The target, a bacterial BolA family transcriptional regulator: MAMTIEEIEQFIITAVPDAKIEVTDMGGDGEHYSAVVTAASFKGLSRLAQHRLVYDAFGGRMGEELHALKLTTRIAE

The starting antibody Fv, heavy and light variable domains: VH: QVQLVQSGAEVKKPGSSVKVSCKASGGTFDFASSGWVRQAPGQGLEWVGSVFLLSDSTNYARKFQGRVTITADKSSNIAYMELTSLRFEDTAVYYCARDNGGYGSDDDDDDDDWMDVWGQGTTVTVSS VL: QSALTQPPSASGSPGQSVTISCTGTYNKDDGYLFQSWYQQHAGKVPKLMIFEENNRPSGVPDRFSGSKSGNTASLTVSGLQAEDEADYYCSSLDIPRGRWVFGGGTKLTVL

Predicted starting complex, target first:
Amino acid sequence: MAMTIEEIEQFIITAVPDAKIEVTDMGGDGEHYSAVVTAASFKGLSRLAQHRLVYDAFGGRMGEELHALKLTTRIAE
Amino acid sequence: QVQLVQSGAEVKKPGSSVKVSCKASGGTFDFASSGWVRQAPGQGLEWVGSVFLLSDSTNYARKFQGRVTITADKSSNIAYMELTSLRFEDTAVYYCARDNGGYGSDDDDDDDDWMDVWGQGTTVTVSS
Amino acid sequence: QSALTQPPSASGSPGQSVTISCTGTYNKDDGYLFQSWYQQHAGKVPKLMIFEENNRPSGVPDRFSGSKSGNTASLTVSGLQAEDEADYYCSSLDIPRGRWVFGGGTKLTVL
Repeated sequence: MAMTIEEIEQFIITAVPDAKIEVTDMGGDGEHYSAVVTAASFKGLSRLAQHRLVYDAFGGRMGEELHALKLTTRIAE
Repeated sequence: QVQLVQSGAEVKKPGSSVKVSCKASGGTFDFASSGWVRQAPGQGLEWVGSVFLLSDSTNYARKFQGRVTITADKSSNIAYMELTSLRFEDTAVYYCARDNGGYGSDDDDDDDDWMDVWGQGTTVTVSS
Repeated sequence: QSALTQPPSASGSPGQSVTISCTGTYNKDDGYLFQSWYQQHAGKVPKLMIFEENNRPSGVPDRFSGSKSGNTASLTVSGLQAEDEADYYCSSLDIPRGRWVFGGGTKLTVL
């Protein structure tokens, strides 16, 4: 079963509780998503670390239940 | 400046296990990934596995899955790689490597400077 | 998605430019591979020369440059010097999946 937008948001918020999350199903195919994740807790992290923190929220699901996720991270002001 | 110091050379018999340590000194170790790369004599670099300390996630190269365990102790700044069921083909220099890609930098996107640090390597020789 | 191909050797005379290629299976559904180049002198630990396709860490001379087009990354060493004689490895990090891969290496000889 492919992940829904709500499930994607739930995994991310569990890992980054202060995040504001915007998820889009690119092309409406249930396989290619983009997310913009904004969090104060990203302050002091490199962009690589911010991305790893979000992707790791999915455990081994990247390439499985979550086929593709394009990620943008922002530091909350 | 962060330095990585690895444990000393090991000579092991086939079928046994080895655990290599990698201690970070001269810096704070809060957000780093700990990656392990090996190099057999006369051969190229080969990724073994990594741990990302912030999320405590591990990833292993498929050929080592089931034989390798990578851990890190944040309080002591030591990472470990344990390889079990050793074979002659596991004879190699094992490096730990850590990135500190701009940790503590508040600058905008252009200043994300990836700085890698490698340990001195640990020679593991598997012989009967 | 798992193999990076480099030529086994490259050579040039002092002052010339040499380009080393690195071709891999394009893994492009989310388009995010962190591509790097490492230098290794005989008996020494590897050193990062290029990260994220075309960026140099502090202390790396600007005669080392990187680029990527499609499924091929390139390392160019201009103004070739004797100390550039070393092995060069491309690598890629699949950030969403946390997997790291190295090419087979290229031995650069300065004639």

The site centres on a target helix carrying L48, A49, H51, R52, L53, Y55 and D56, with the loop residue L45 just before it. At the start, the heavy chain's CDR-H2 covers one side, where F52 rests against A49 and R52, and S55 and S57 hydrogen-bond to D56. The light chain's CDR-L3 lies across L48, R52 and Y55.

Binder residues are labelled heavy or light and numbered sequentially along each chain; unlabelled residues are the target's. Each candidate is made from, and compared with, the template, meaning the leading design at that point. All structures and binding effects here come from computation, not measurement.

## Light 29 and 96

Is a candidate with light D29Y and P96V expected to keep, gain or lose binding? It is likely to lose binding, so the template stands.

In CDR-L1, tyrosine replaces faint contacts with H32 and A68 by a hydrogen bond to H67 and packing against A68. In CDR-L3, valine keeps proline's contact with Y55 and adds M62. However, the binder repositions and heavy S57 loses its hydrogen bond to D56, which may outweigh these gains.

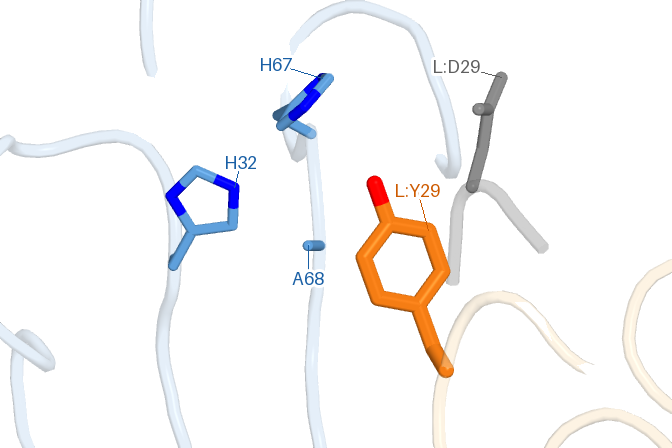
Light D29Y near target H32, H67 and A68, with the old binder overlaid on the new pose; old side chains are gray, new ones orange and target residues blue. The close-ups each come from a single predicted structure, whose polar contacts are dashed; only those that persist from model to model count as bonds in the text.

## Heavy 105

Does heavy S105K raise, lower or preserve predicted binding? It preserves it, and the template is unchanged.

This CDR-H3 serine has no lasting contact with the target. Lysine only grazes L45, which offers its charge no partner.

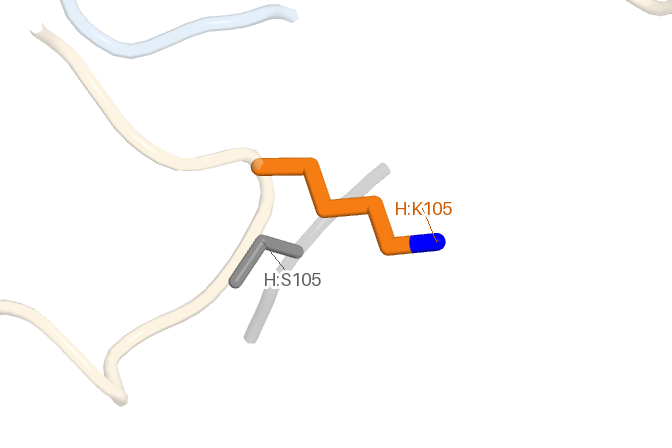
Heavy S105K, with the old binder overlaid on the new pose and no target residue close enough to draw.

## Heavy 101 and light 32

Do heavy G101L and light Y32E reduce predicted binding? No, they increase it, and this candidate becomes the template.

In CDR-H3, glycine only brushes S46, whereas leucine makes a hydrophobic contact with L48. In CDR-L1, glutamate keeps tyrosine's contact with H51, adds a hydrogen bond to it and reaches Y55. The binder also resettles, letting light D29 hydrogen-bond to H32 and light D30 to the L69 backbone. Either mutation could be responsible.

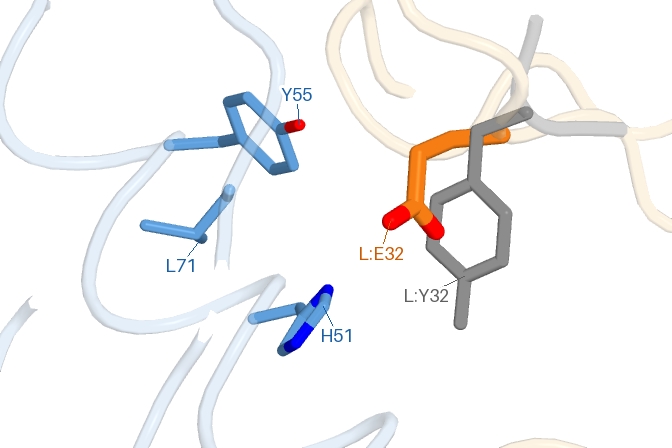
Light Y32E with target H51, Y55 and L71.

## Heavy 99 and light 97

True or false: heavy D99L with light R97N would favor binding in the model. False; the pair strongly disfavors it and is dropped.

The CDR-L3 arginine lies against M62 and hydrogen-bonds to the H67 backbone, while the shorter asparagine hardly reaches M62. In CDR-H3, leucine gains only a glancing contact with L48 where aspartate had nothing steady. The binder moves, separating heavy L101 from L48 and heavy Y103 from L45. Lost hydrophobic packing is a plausible cause.

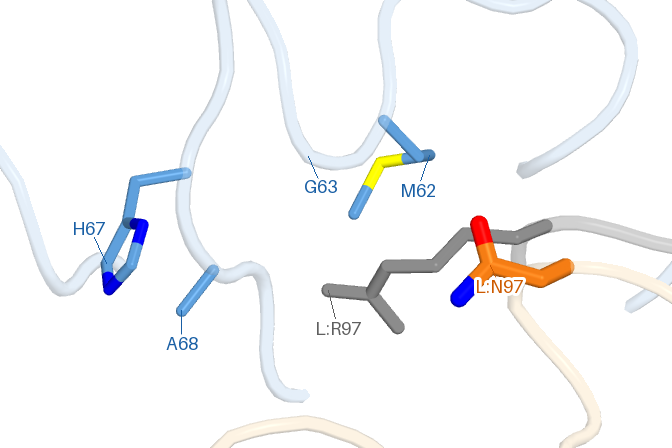
Light R97N with target M62, G63, H67 and A68.

## Light 96

Might light P96N be expected to bind more poorly? Yes, much poorer binding is expected, and proline stays.

Proline sits against Y55 and M62. With asparagine, the binder cannot be placed reliably, so there are no new contacts to interpret. Proline's nonpolar ring probably suits this patch while also holding CDR-L3 in shape.

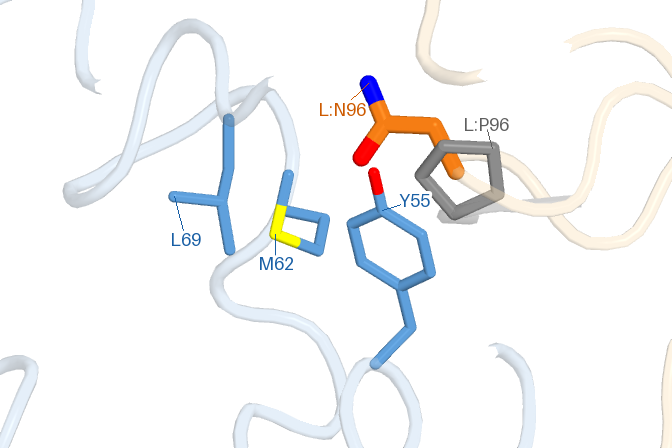
Light P96N with target Y55, M62 and L69.

## Heavy 116

How does heavy D116Q affect recognition of the target? Predicted recognition improves, making this the new template.

Neither side chain has a steady target contact, so the effect appears indirect, perhaps through a reshaped CDR-H3. Heavy L101 moves from L48 to L45 and forms a backbone-to-backbone hydrogen bond with S46, while heavy D111 gains a salt bridge to R47. In exchange, heavy Y103 leaves L45 and light D30 loses its bond to L69.

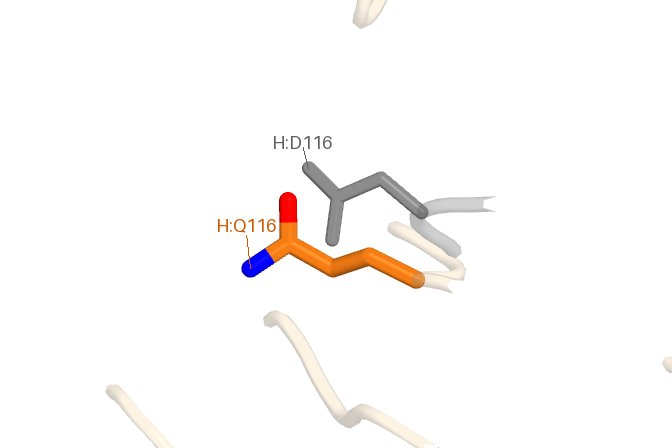
Heavy D116Q, with the old binder overlaid on the new pose and no target residue within drawing range.

## Heavy 106

Should heavy D106M keep, gain or lose binding? It is predicted to keep it, leaving the template as it is.

The CDR-H3 aspartate only skims K43, and methionine finds no stable partner. Although the original charges are complementary, so marginal a contact seems to contribute little.

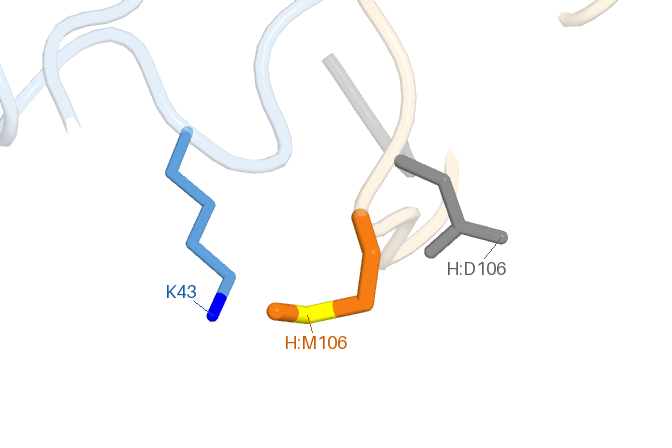
Heavy D106M with target K43.

## Heavy 52

Does heavy F52Y raise, lower or preserve computed binding? It lowers it, so phenylalanine remains.

Phenylalanine nestles against A49, R52 and L53, but tyrosine retains only R52. Its hydroxyl may fit badly on this largely nonpolar surface. Salt bridges appear from heavy D99 to R52 and light E32 to R47, but light E32 and D29 lose their hydrogen bonds to H51 and H67, respectively.

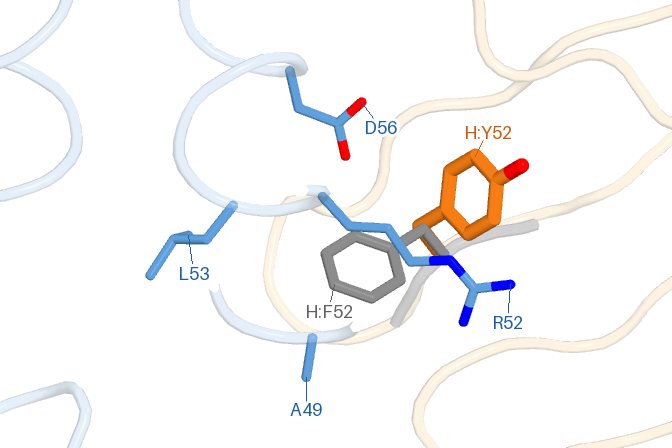
Heavy F52Y with target A49, R52, L53 and D56.

## Light 30 and 95

Do light D30N and I95F reduce predicted binding? Yes, sharply, and neither is kept.

In CDR-L1, asparagine trades aspartate's packing against A68 and L69 for a hydrogen bond to the L69 backbone. In CDR-L3, phenylalanine meets the same residues as isoleucine: L48, H51, R52 and Y55. Neighbouring light E32, however, loses its hydrogen bond to H51 and its contact with Y55. The bulkier ring may crowd it, though the two mutations cannot be separated.

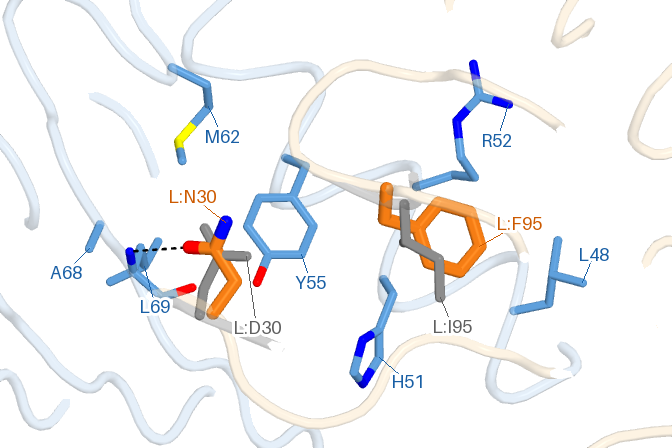
Light I95F and D30N with target L48, H51, R52, Y55, M62, A68 and L69.

## Heavy 57 and 59

True or false: heavy S57A with N59D would favor predicted binding. False; they disfavor it, and the template stands.

Both lie in CDR-H2. Alanine still touches D56 but lacks serine's hydrogen-bonding hydroxyl. Aspartate turns asparagine's faint contact with R52 into a salt bridge, but also brings negative charge close to D56. Repulsion and the missing hydrogen bond plausibly outweigh the bridge. Light L93 and I95 also lose contact with L48 and H51, respectively.

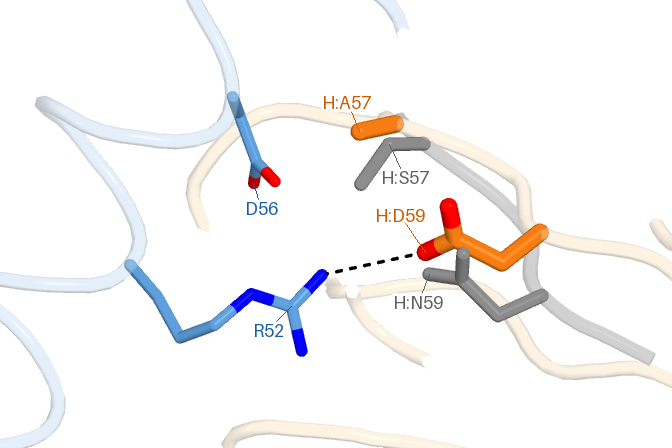
Heavy S57A and N59D with target R52 and D56.

## Light 98

Might light G98L be expected to bind more poorly? Yes, poorer binding is expected, so glycine stays.

Leucine, like glycine, scarcely meets R52. Light E32 and I95 gain polar contacts, but CDR-H2 loosens: heavy F52 leaves A49, heavy L54 leaves L45, and heavy S55 loses its packing against D56. Glycine's small size or backbone freedom may help CDR-L3 fit without disturbing the rest.

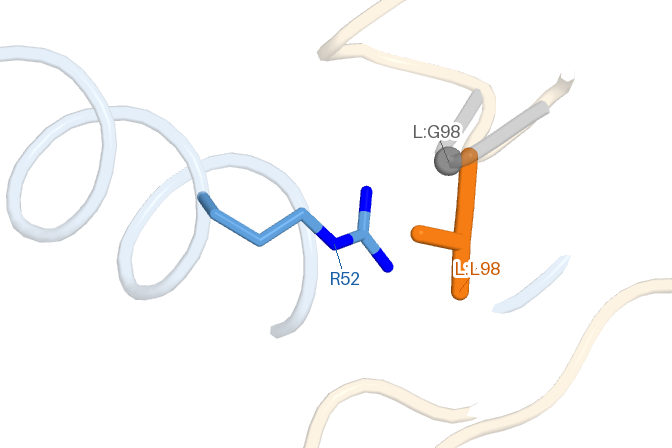
Light G98L with target R52.

## Light 96 and 98

What do light P96R and G98Y do to recognition? Predicted recognition suffers greatly, and both are discarded.

The template has proline against Y55 and M62, and glycine just within reach of R52. The candidate yields no dependable bound arrangement. Both positions have already resisted single substitutions, and two large side chains may distort CDR-L3.

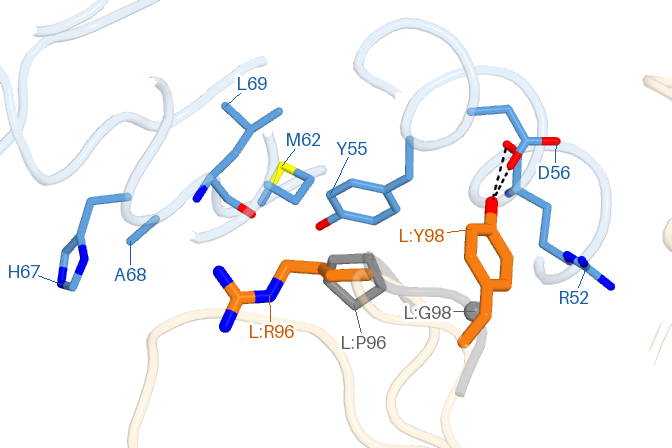
Light P96R and G98Y with target R52, Y55, D56, M62, H67, A68 and L69.

## Heavy 54 and 102

Is a candidate with heavy L54M and G102L expected to keep, gain or lose binding? It is likely to lose a great deal, so the template holds.

In CDR-H2, methionine keeps leucine's contact with L45 and adds L53. In CDR-H3, where glycine brushes G44 and S46, leucine makes a backbone hydrogen bond with S46. But heavy L101 loses its own bond to S46 and its contact with L45, and the salt bridge from heavy D111 to R47 breaks. This suggests a displaced CDR-H3, without isolating either mutation.

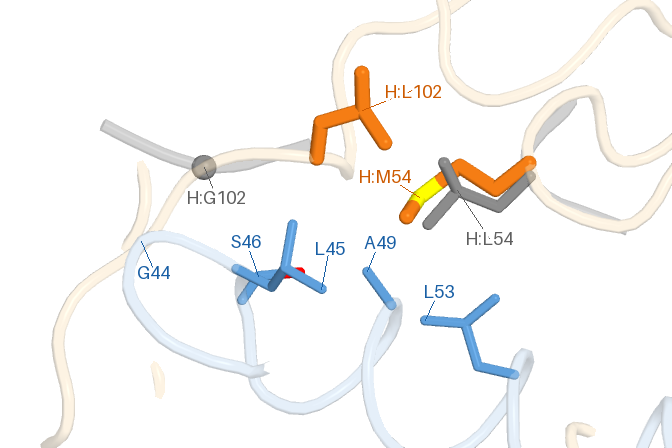
Heavy L54M and G102L with target G44, L45, S46, A49 and L53.

## Light 95 and 97

Do light I95V and R97L raise, lower or preserve predicted binding? They raise it, and both enter the template.

Valine keeps isoleucine's contacts with L48, R52 and Y55 but gives up H51. Leucine stays against M62 without arginine's hydrogen bond to the H67 backbone, and light E32 leaves Y55. These contact losses do not explain the improvement. Compact hydrophobic side chains may simply suit this surface better.

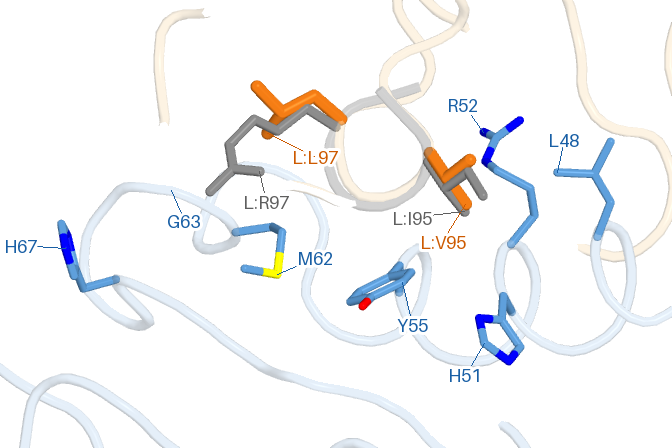
Light I95V and R97L with target L48, H51, R52, Y55, M62, G63 and H67.

## Heavy 102 and light 96

Do heavy G102A and light P96N reduce predicted binding? Yes, severely, and the template is retained.

Alanine grazes S46 as glycine does, and asparagine here keeps proline's contacts with Y55 and M62. Yet the binder shifts, and heavy L101 loses its backbone-to-backbone bond with S46, as it did with heavy G102L. Light P96N was damaging alone in an earlier template, so alanine's share is uncertain.

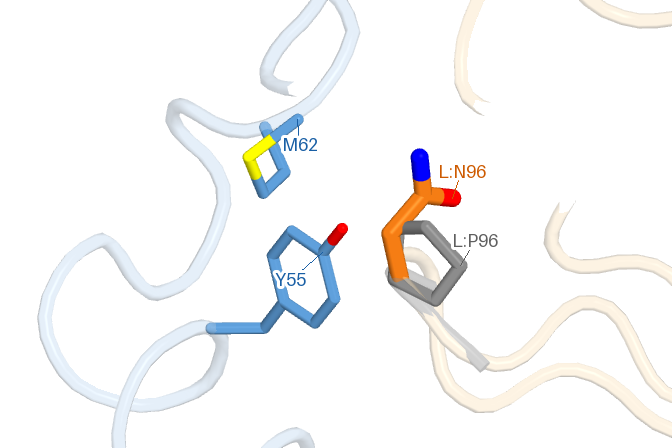
Light P96N with target Y55 and M62.

## Heavy 52 again

True or false: heavy F52N would favor binding in the model. False; it disfavors it strongly, and phenylalanine is kept.

Asparagine abandons the ring's contacts with A49, R52 and L53 and only just reaches D56. Heavy S57 loses its hydrogen bond to D56 and light V95 leaves R52, although heavy D99 gains a salt bridge to R52. Together with the tyrosine result, this suggests a need for a wholly nonpolar side chain.

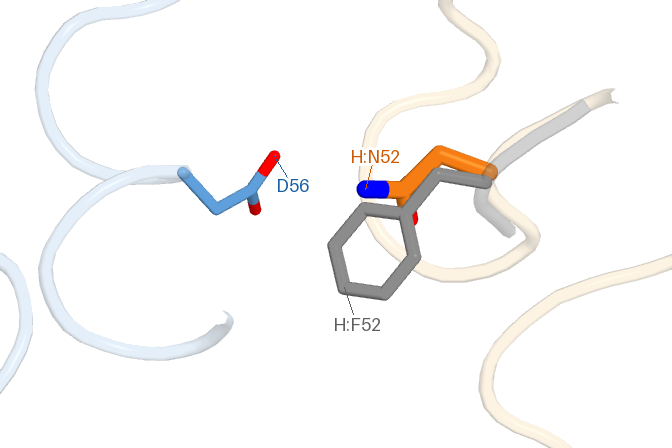
Heavy F52N near target D56, with the old binder overlaid on the new pose.

## Heavy 101

Might heavy L101N be expected to bind more poorly? No, predicted binding is similar, and the template keeps leucine.

Asparagine preserves the contact with L45 and the backbone hydrogen bonds to S46, though heavy W114 leaves L48. In this template, the position seems to work mainly through its backbone.

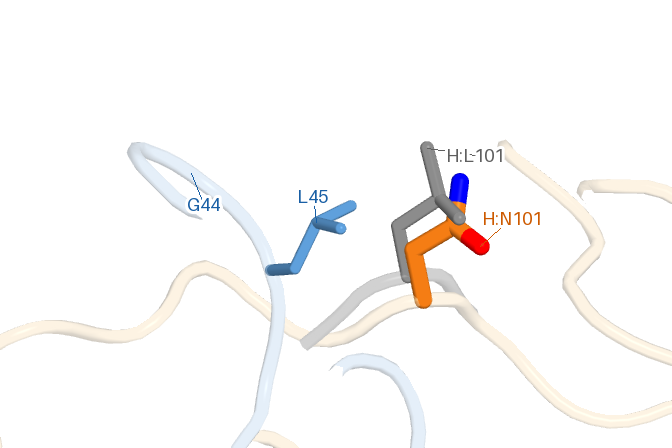
Heavy L101N with target G44 and L45.

## What the target wants

The best design overall carries heavy G101L and D116Q with light Y32E, I95V and R97L. It is predicted to bind far better than the start, with a confidently modelled interface.

Its sequence: VH: QVQLVQSGAEVKKPGSSVKVSCKASGGTFDFASSGWVRQAPGQGLEWVGSVFLLSDSTNYARKFQGRVTITADKSSNIAYMELTSLRFEDTAVYYCARDNLGYGSDDDDDDDDWMQVWGQGTTVTVSS VL: QSALTQPPSASGSPGQSVTISCTGTYNKDDGELFQSWYQQHAGKVPKLMIFEENNRPSGVPDRFSGSKSGNTASLTVSGLQAEDEADYYCSSLDVPLGRWVFGGGTKLTVL

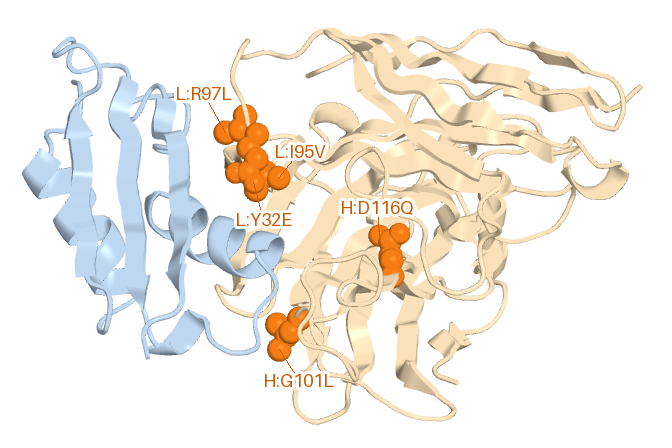
The final complex, with the target pale blue, the binder pale orange and side chains that differ from the start as orange spheres.

The predictions favor nonpolar cover along the helix. Heavy F52 lies over A49, R52 and L53, while heavy W114 and light F34, L93 and V95 surround L48. Light P96 meets Y55 and M62, and light L97 also rests on M62. Phenylalanine is preferred at heavy 52 and proline at light 96, while modest hydrophobic side chains at light 95 and 97 do well as a pair.

Around this core, the favored design uses hydroxyls at heavy S55 and S57 for D56, a hydrogen-bond partner at light E32 for H51, and the backbone of heavy 101 for S46. Heavy L54 covers L45, and neutral glutamine beats aspartate at heavy 116 without a steady contact of its own. Heavy 101, 105 and 106 tolerate the substitutions tried.

The predictions discourage polar groups at heavy 52 or light 96, and replacing the glycine at light 98. Paired mutations also caution, less firmly, against replacing heavy G102, adding bulk at light 95 or placing negative charge beside D56. A new salt bridge does not rescue any candidate that loses packing on the helix.